Side-chain changes in a minibinder for a YmgB/AriR family protein

The starting design is a helical minibinder of 72 residues that lays its first and third helices against the target, a biofilm development YmgB/AriR family protein from Enterobacteriaceae. All structures and outcomes here are computed; none comes from an experiment.

Target: MHSDYYNMVFGEKLANILYEANSQFFYERNVIEEAVNALFCEREIINNKNIIKKLMFFLSDVNHTKKDIVQSALNIIIDITSGDI

Starting design: SAKEKLRDLIKELEEAAKRLSGKSKRDLEKVIATLKEVARETGDEVSTKNMKRVVYAVALLDAIWLFEKRNQ

Modelled complex:
């Protein structure tokens, strides 16, 4: 019940907002969530610094086909932490 | 409208925050504050800049819920 409630409330509502507002970041969102899940599984502190480090690791560990998406996800985090685009 | 959807989400998150304590509550309150700023700037659609803030907020919400699941 607790897990199912979280998934239904947050996943559905946030997915709808992204669907209606801006689908351009769909793949980047998935990569950021992948980084967060990896940090969680590794019992690392989840903060801006560690998410950036994990995405940098994905760049070095992933062959060229996914490189642009991971780089775009990094740019998103850089943009929101520096306050401007 | 995107504003109404954000307000509905914020209400749900505020209810969840009442059930949390410590770091998880503080982290969720930061996410709520960010989403409130986005909602104030948003009408029928979310700007590209603010959509980046929403996308990152989603990732942080995942972290909060995963941490809470482990500590039940």
């Amino acid at each position: 019940m607790h897990s199912d409630y979280y998934n239904m409330v947050f996943g559905e509502k946030l997915a709808n907002i992204l669907y209606e507002a801006n689908s351009q970041f769909f793949y980047e969102r998935n990569v950021i969530e992948e980084a967060v899940n990896a940090l969680f599984c590794e019992r690392e502190i989840i903060n801006n610094k560690n998410i950036i480090k994990k995405l940098m690791f994905f760049l070095s560990d992933v062959n060229h086909t996914k490189k642009d998406i991971v780089q775009s996800a990094l740019n998103i985090i850089i943009d929101i932490t520096s306050g401007d685009i | 409208s995107a504003k109404e959807k954000l307000r509905d989400l914020i209400k749900e998150l505020e209810e969840a925050a009442k059930r949390l304590s410590g770091k998880s509550k503080r982290d969720l309150e930061k996410v709520i504050a960010t989403l409130k700023e986005v909602a104030r700037e948003t009408g029928d659609e979310v700007s590209t800049k603010n959509m980046k803030r929403v996308v990152y907020a989603v990732a942080l919400l995942d972290a909060i819920w995963l941490f809470e699941k482990r500590n039940q």

The binder's first helix follows the target from Phe10 to Glu20. Its third reaches from target Leu18 and Phe25 across to Phe40, Asn48 and Ile80. Each variant is made from, and compared with, the best design so far, called the template.

1. What does V58R/L66F do to the strength of the complex? It is predicted to weaken it. In the third helix, Val58 touches target Leu14 and Leu66 touches target Phe40. The variant cannot be placed reliably, so contacts cannot tell us which mutation is responsible. Neither is kept.

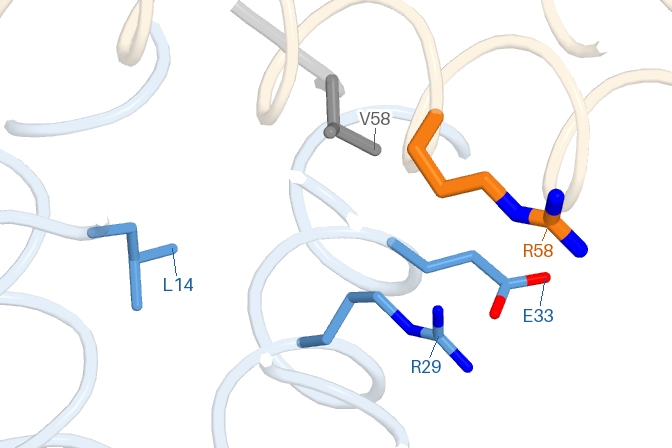
V58R beside target Leu14, Arg29 and Glu33, with the old side chain gray, the new one orange and target residues blue. Dashes in these pictures mark polar contacts in a single prediction; only those that persist from model to model count as bonds in the text.

2. Does L60Q damage the interface? No, it is expected to benefit binding, and it enters the template. Leucine at this third-helix position only grazes target Ile51, and glutamine only grazes Ile51 and Asn48, which explains little. Contacts shift elsewhere, with binder Ala16 and Leu35 now reaching target Phe10 and Leu14, respectively.

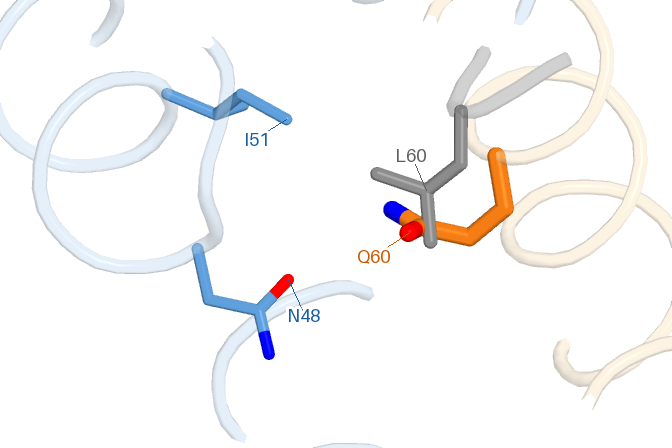
L60Q beside target Asn48 and Ile51.

3. What is the expected affinity change for Y56R? A large decrease. Tyr56, in the third helix, hydrogen-bonds to target Asn48 and rests against Ile77 and Ile80. With arginine, no dependable binding arrangement emerges, perhaps because a flexible, charged chain suits those isoleucines poorly. Tyrosine stays.

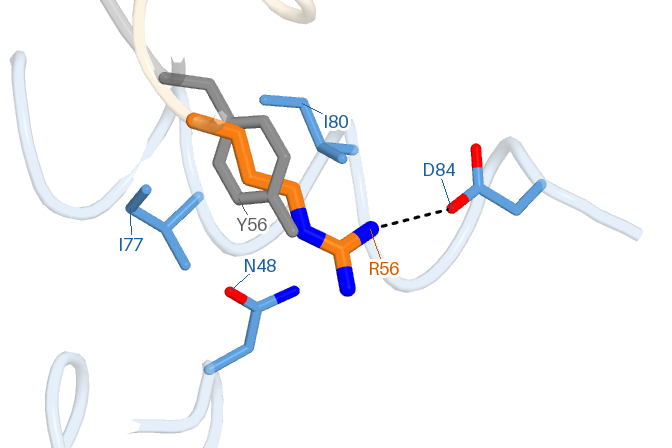
Y56R with target Asn48, Ile77, Ile80 and Asp84.

4. Is R19V a favorable change for binding? It is predicted to be neutral. Arg19, in the first helix, merely brushes target Tyr6, and valine finds no lasting contact, so there seems little to lose or gain. The template stands.

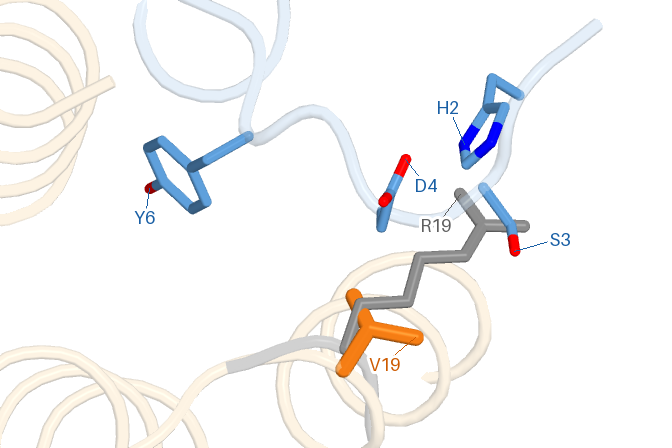
R19V near target His2, Ser3, Asp4 and Tyr6.

5. What does V58S do to the complex? It greatly strengthens predicted binding and is carried forward. Valine sits among target Gly11, Leu14, Ala15 and Arg29, whereas serine hydrogen-bonds to Arg29 and the backbone of Gly11. A small hydroxyl side chain apparently satisfies polar groups that valine can only cover.

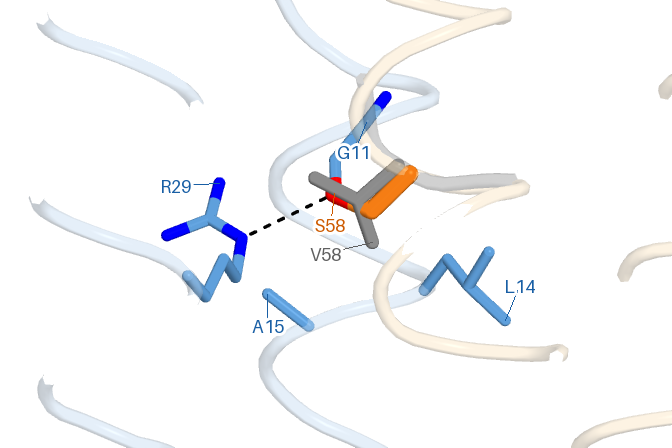
V58S among target Gly11, Leu14, Ala15 and Arg29.

6. Does S58R harm the interface? Yes, modelled binding suffers badly. Arginine forms a salt bridge with target Glu33, but gives up serine's hydrogen bonds and brings positive charge close to target Arg29. The bridge seemingly cannot repay those costs, and serine remains.

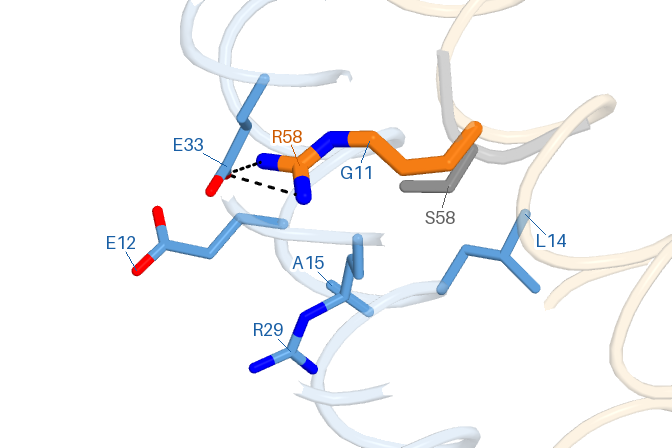
S58R with target Gly11, Ala15, Arg29 and Glu33.

7. What affinity change should we expect from W65A? A decrease. Trp65, late in the third helix, leans on target Asn7 and Met8, while alanine holds no steady contact. Losing the broad ring surface is the likely cost, and the template keeps tryptophan.

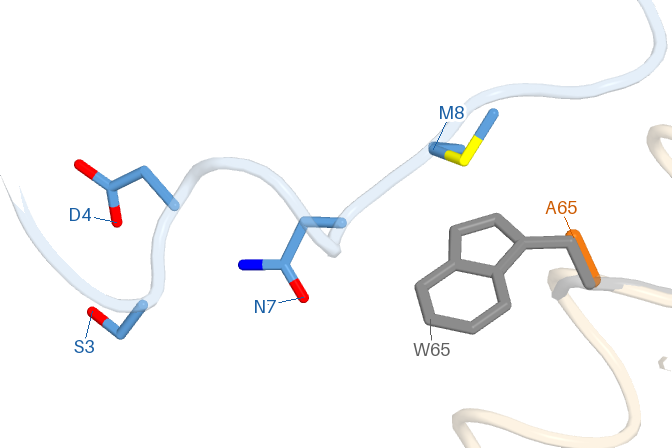
W65A near target Asn7 and Met8.

8. Would you call K5E/M51A favorable for binding? No, the prediction is unfavorable. In the first helix, Lys5's salt bridge to target Glu20 gives way to neighboring negative charges. In the third, Met51 touches target Leu18, Asn22 and Phe25, while alanine retains only Phe25. Either loss could matter, and both mutations are dropped.

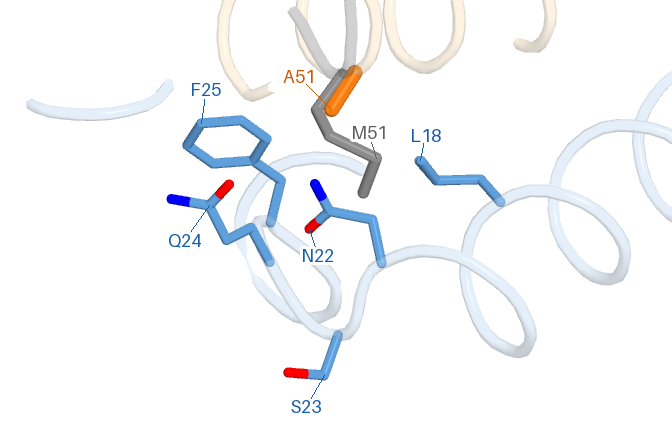
M51A with target Leu18, Asn22 and Phe25.

9. How does L9Q affect the strength of the complex? It is predicted to weaken it sharply. Leu9, in the first helix, nestles among target Phe10, Lys13, Leu14 and Ile17. Glutamine hydrogen-bonds to the target backbone at Phe10 and Leu14, but keeps close packing only with Leu14. This largely nonpolar patch seems to prefer leucine, which stays.

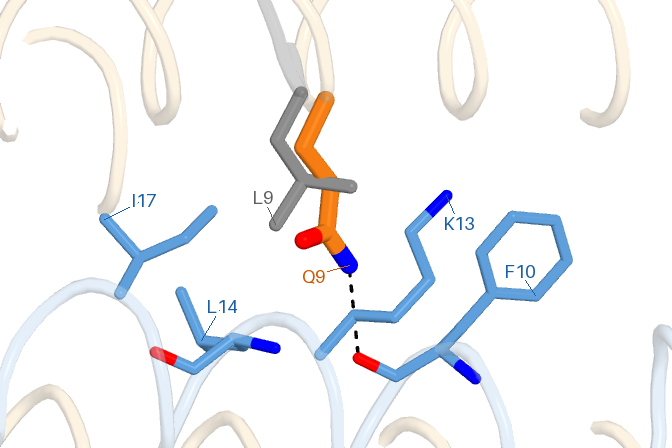
L9Q among target Phe10, Lys13, Leu14 and Ile17.

10. Can you tell whether Y56V/S58I damages the interface? Yes, predicted binding suffers severely, so the template stands. Binder Val56 still touches target Ile80 but loses Asn48, while Ile58 trades serine's hydrogen bonds for packing much like the original valine's. Binder Lys5 also loses its bridge to target Glu20. The lost polar contacts may explain the drop, though the mutations' shares cannot be separated.

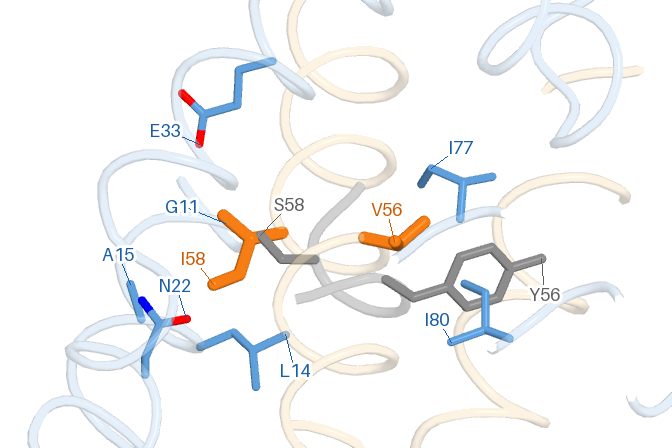
Y56V/S58I with target Gly11, Leu14, Ala15, Ile77 and Ile80.

11. What is the expected affinity change for M51Q/W65A? None to speak of, and the pair is not adopted. Binder Gln51 leaves target Leu18 and Asn22 but hydrogen-bonds to Ser23 and the backbone of Gln24. Binder Ala65 now touches target Tyr6 and Met8. Since W65A alone does worse on this same template, glutamine may be compensating.

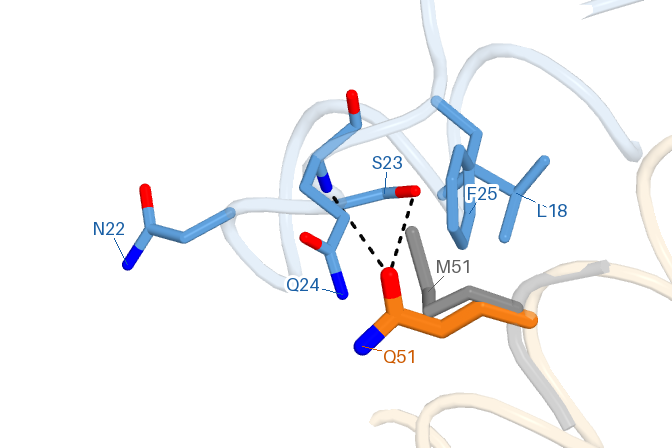
M51Q beside target Leu18, Asn22, Ser23, Gln24 and Phe25.

12. Is A2F favorable for binding? Yes, it is predicted to be, and it joins the template. At the start of the first helix, alanine scarcely reaches target Ile17 and Ala21, whereas phenylalanine lies against both and Leu18. Covering this hydrophobic surface apparently outweighs hydrogen bonds lost elsewhere, to target Asn22 and Gln24.

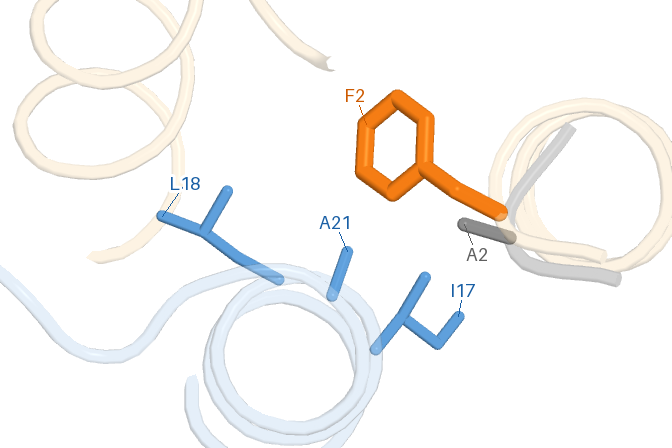
A2F with target Ile17, Leu18 and Ala21.

13. What does A59I/A63L do to the complex? It strengthens computed binding, and both third-helix mutations are kept. Ala59 only skims target Ile32 and Val36, while isoleucine presses against Arg29, Ile32 and Glu33. Binder Leu63 meets target Ile46, as alanine does. Fuller packing is a plausible reason, but neither mutation is tested alone.

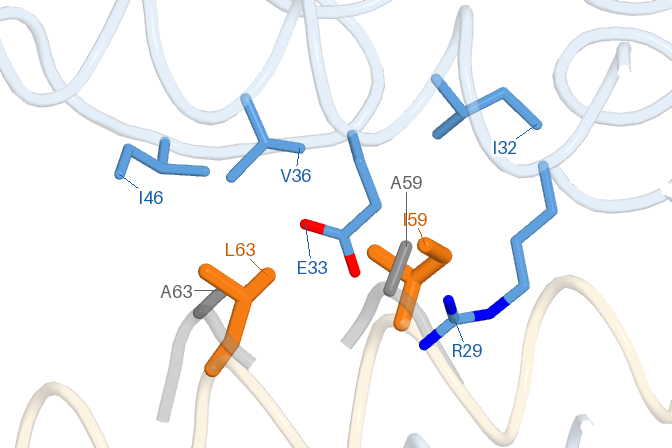
A59I/A63L with target Arg29, Ile32, Glu33, Val36 and Ile46.

14. Does I59V hurt the interface? No, binding is expected to hold. Valine loses touch with target Arg29 but retains Ile32 and Glu33, suggesting that isoleucine's extra carbon is dispensable. With nothing gained, the template keeps isoleucine.

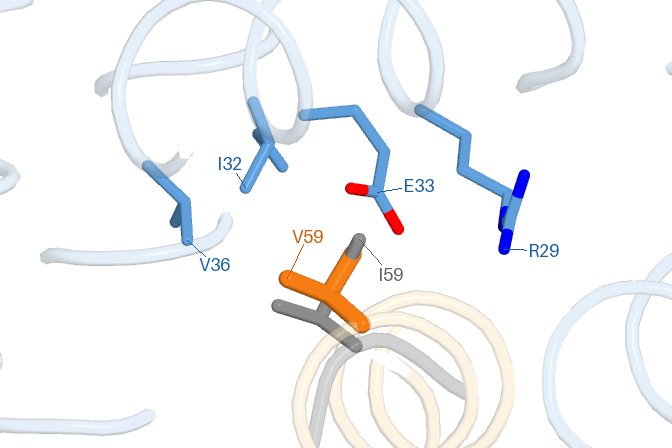
I59V beside target Arg29, Ile32, Glu33 and Val36.

15. What affinity change is predicted for K5M/V54K? A steep decrease, so neither mutation is kept. Binder Lys5 pairs with target Glu20, and Val54, in the third helix, sits against target Leu14 and Leu18. Removing a salt bridge and putting charge beside leucines could each hurt, but the variant's placement is too uncertain to say.

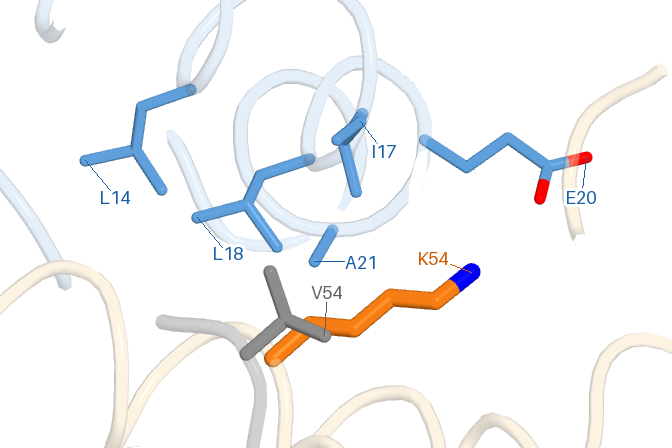
V54K near target Leu14, Ile17, Leu18, Glu20 and Ala21.

16. Would A16V be a favorable change? The prediction is neutral. In the first helix, alanine touches target Phe10, and valine adds Tyr6. Binder Trp65 meanwhile exchanges target Phe10 for Tyr6, so contact may simply be redistributed. Alanine stays.

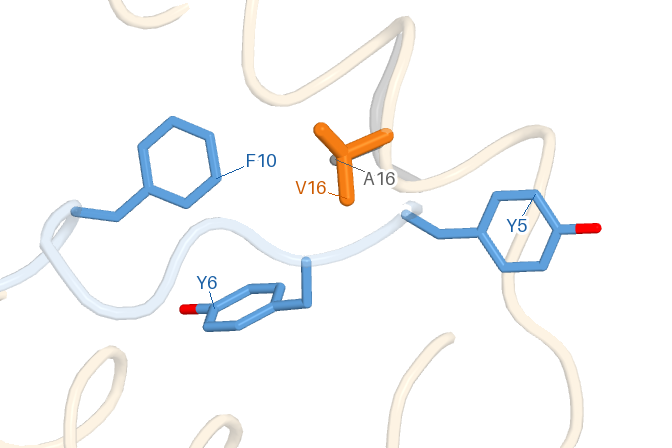
A16V with target Tyr5, Tyr6 and Phe10.

The best design overall carries A2F/V58S/A59I/L60Q/A63L. Its interface is modelled with confidence, and it is predicted to bind far better than the start.

Final design: SFKEKLRDLIKELEEAAKRLSGKSKRDLEKVIATLKEVARETGDEVSTKNMKRVVYASIQLDLIWLFEKRNQ

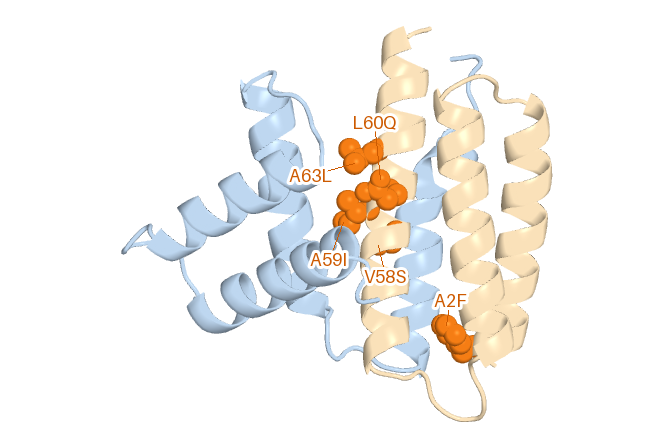
The whole final complex, with the target pale blue, the binder pale orange and side chains that differ from the start as orange spheres.

So what does this target want from a binder? The predictions favor hydrophobic cover for target Phe10, Leu14, Ile17 and Leu18, notably from binder Leu9 and Phe2. In the third helix, they favor tyrosine at 56, pairing a ring with a hydrogen bond to target Asn48, and a small, hydrogen-bonding serine at 58. They also favor larger aliphatic side chains at 59 and 63 taken together, with valine or isoleucine serving at 59, along with tryptophan at 65 and, for unclear reasons, glutamine at 60.

On the evidence of paired mutations only, they support keeping binder Lys5 opposite target Glu20 and a nonpolar residue at binder position 54. Most clearly, they argue against glutamine at binder position 9 and arginine at 56 or 58, even where the replacement offers a new hydrogen bond or salt bridge.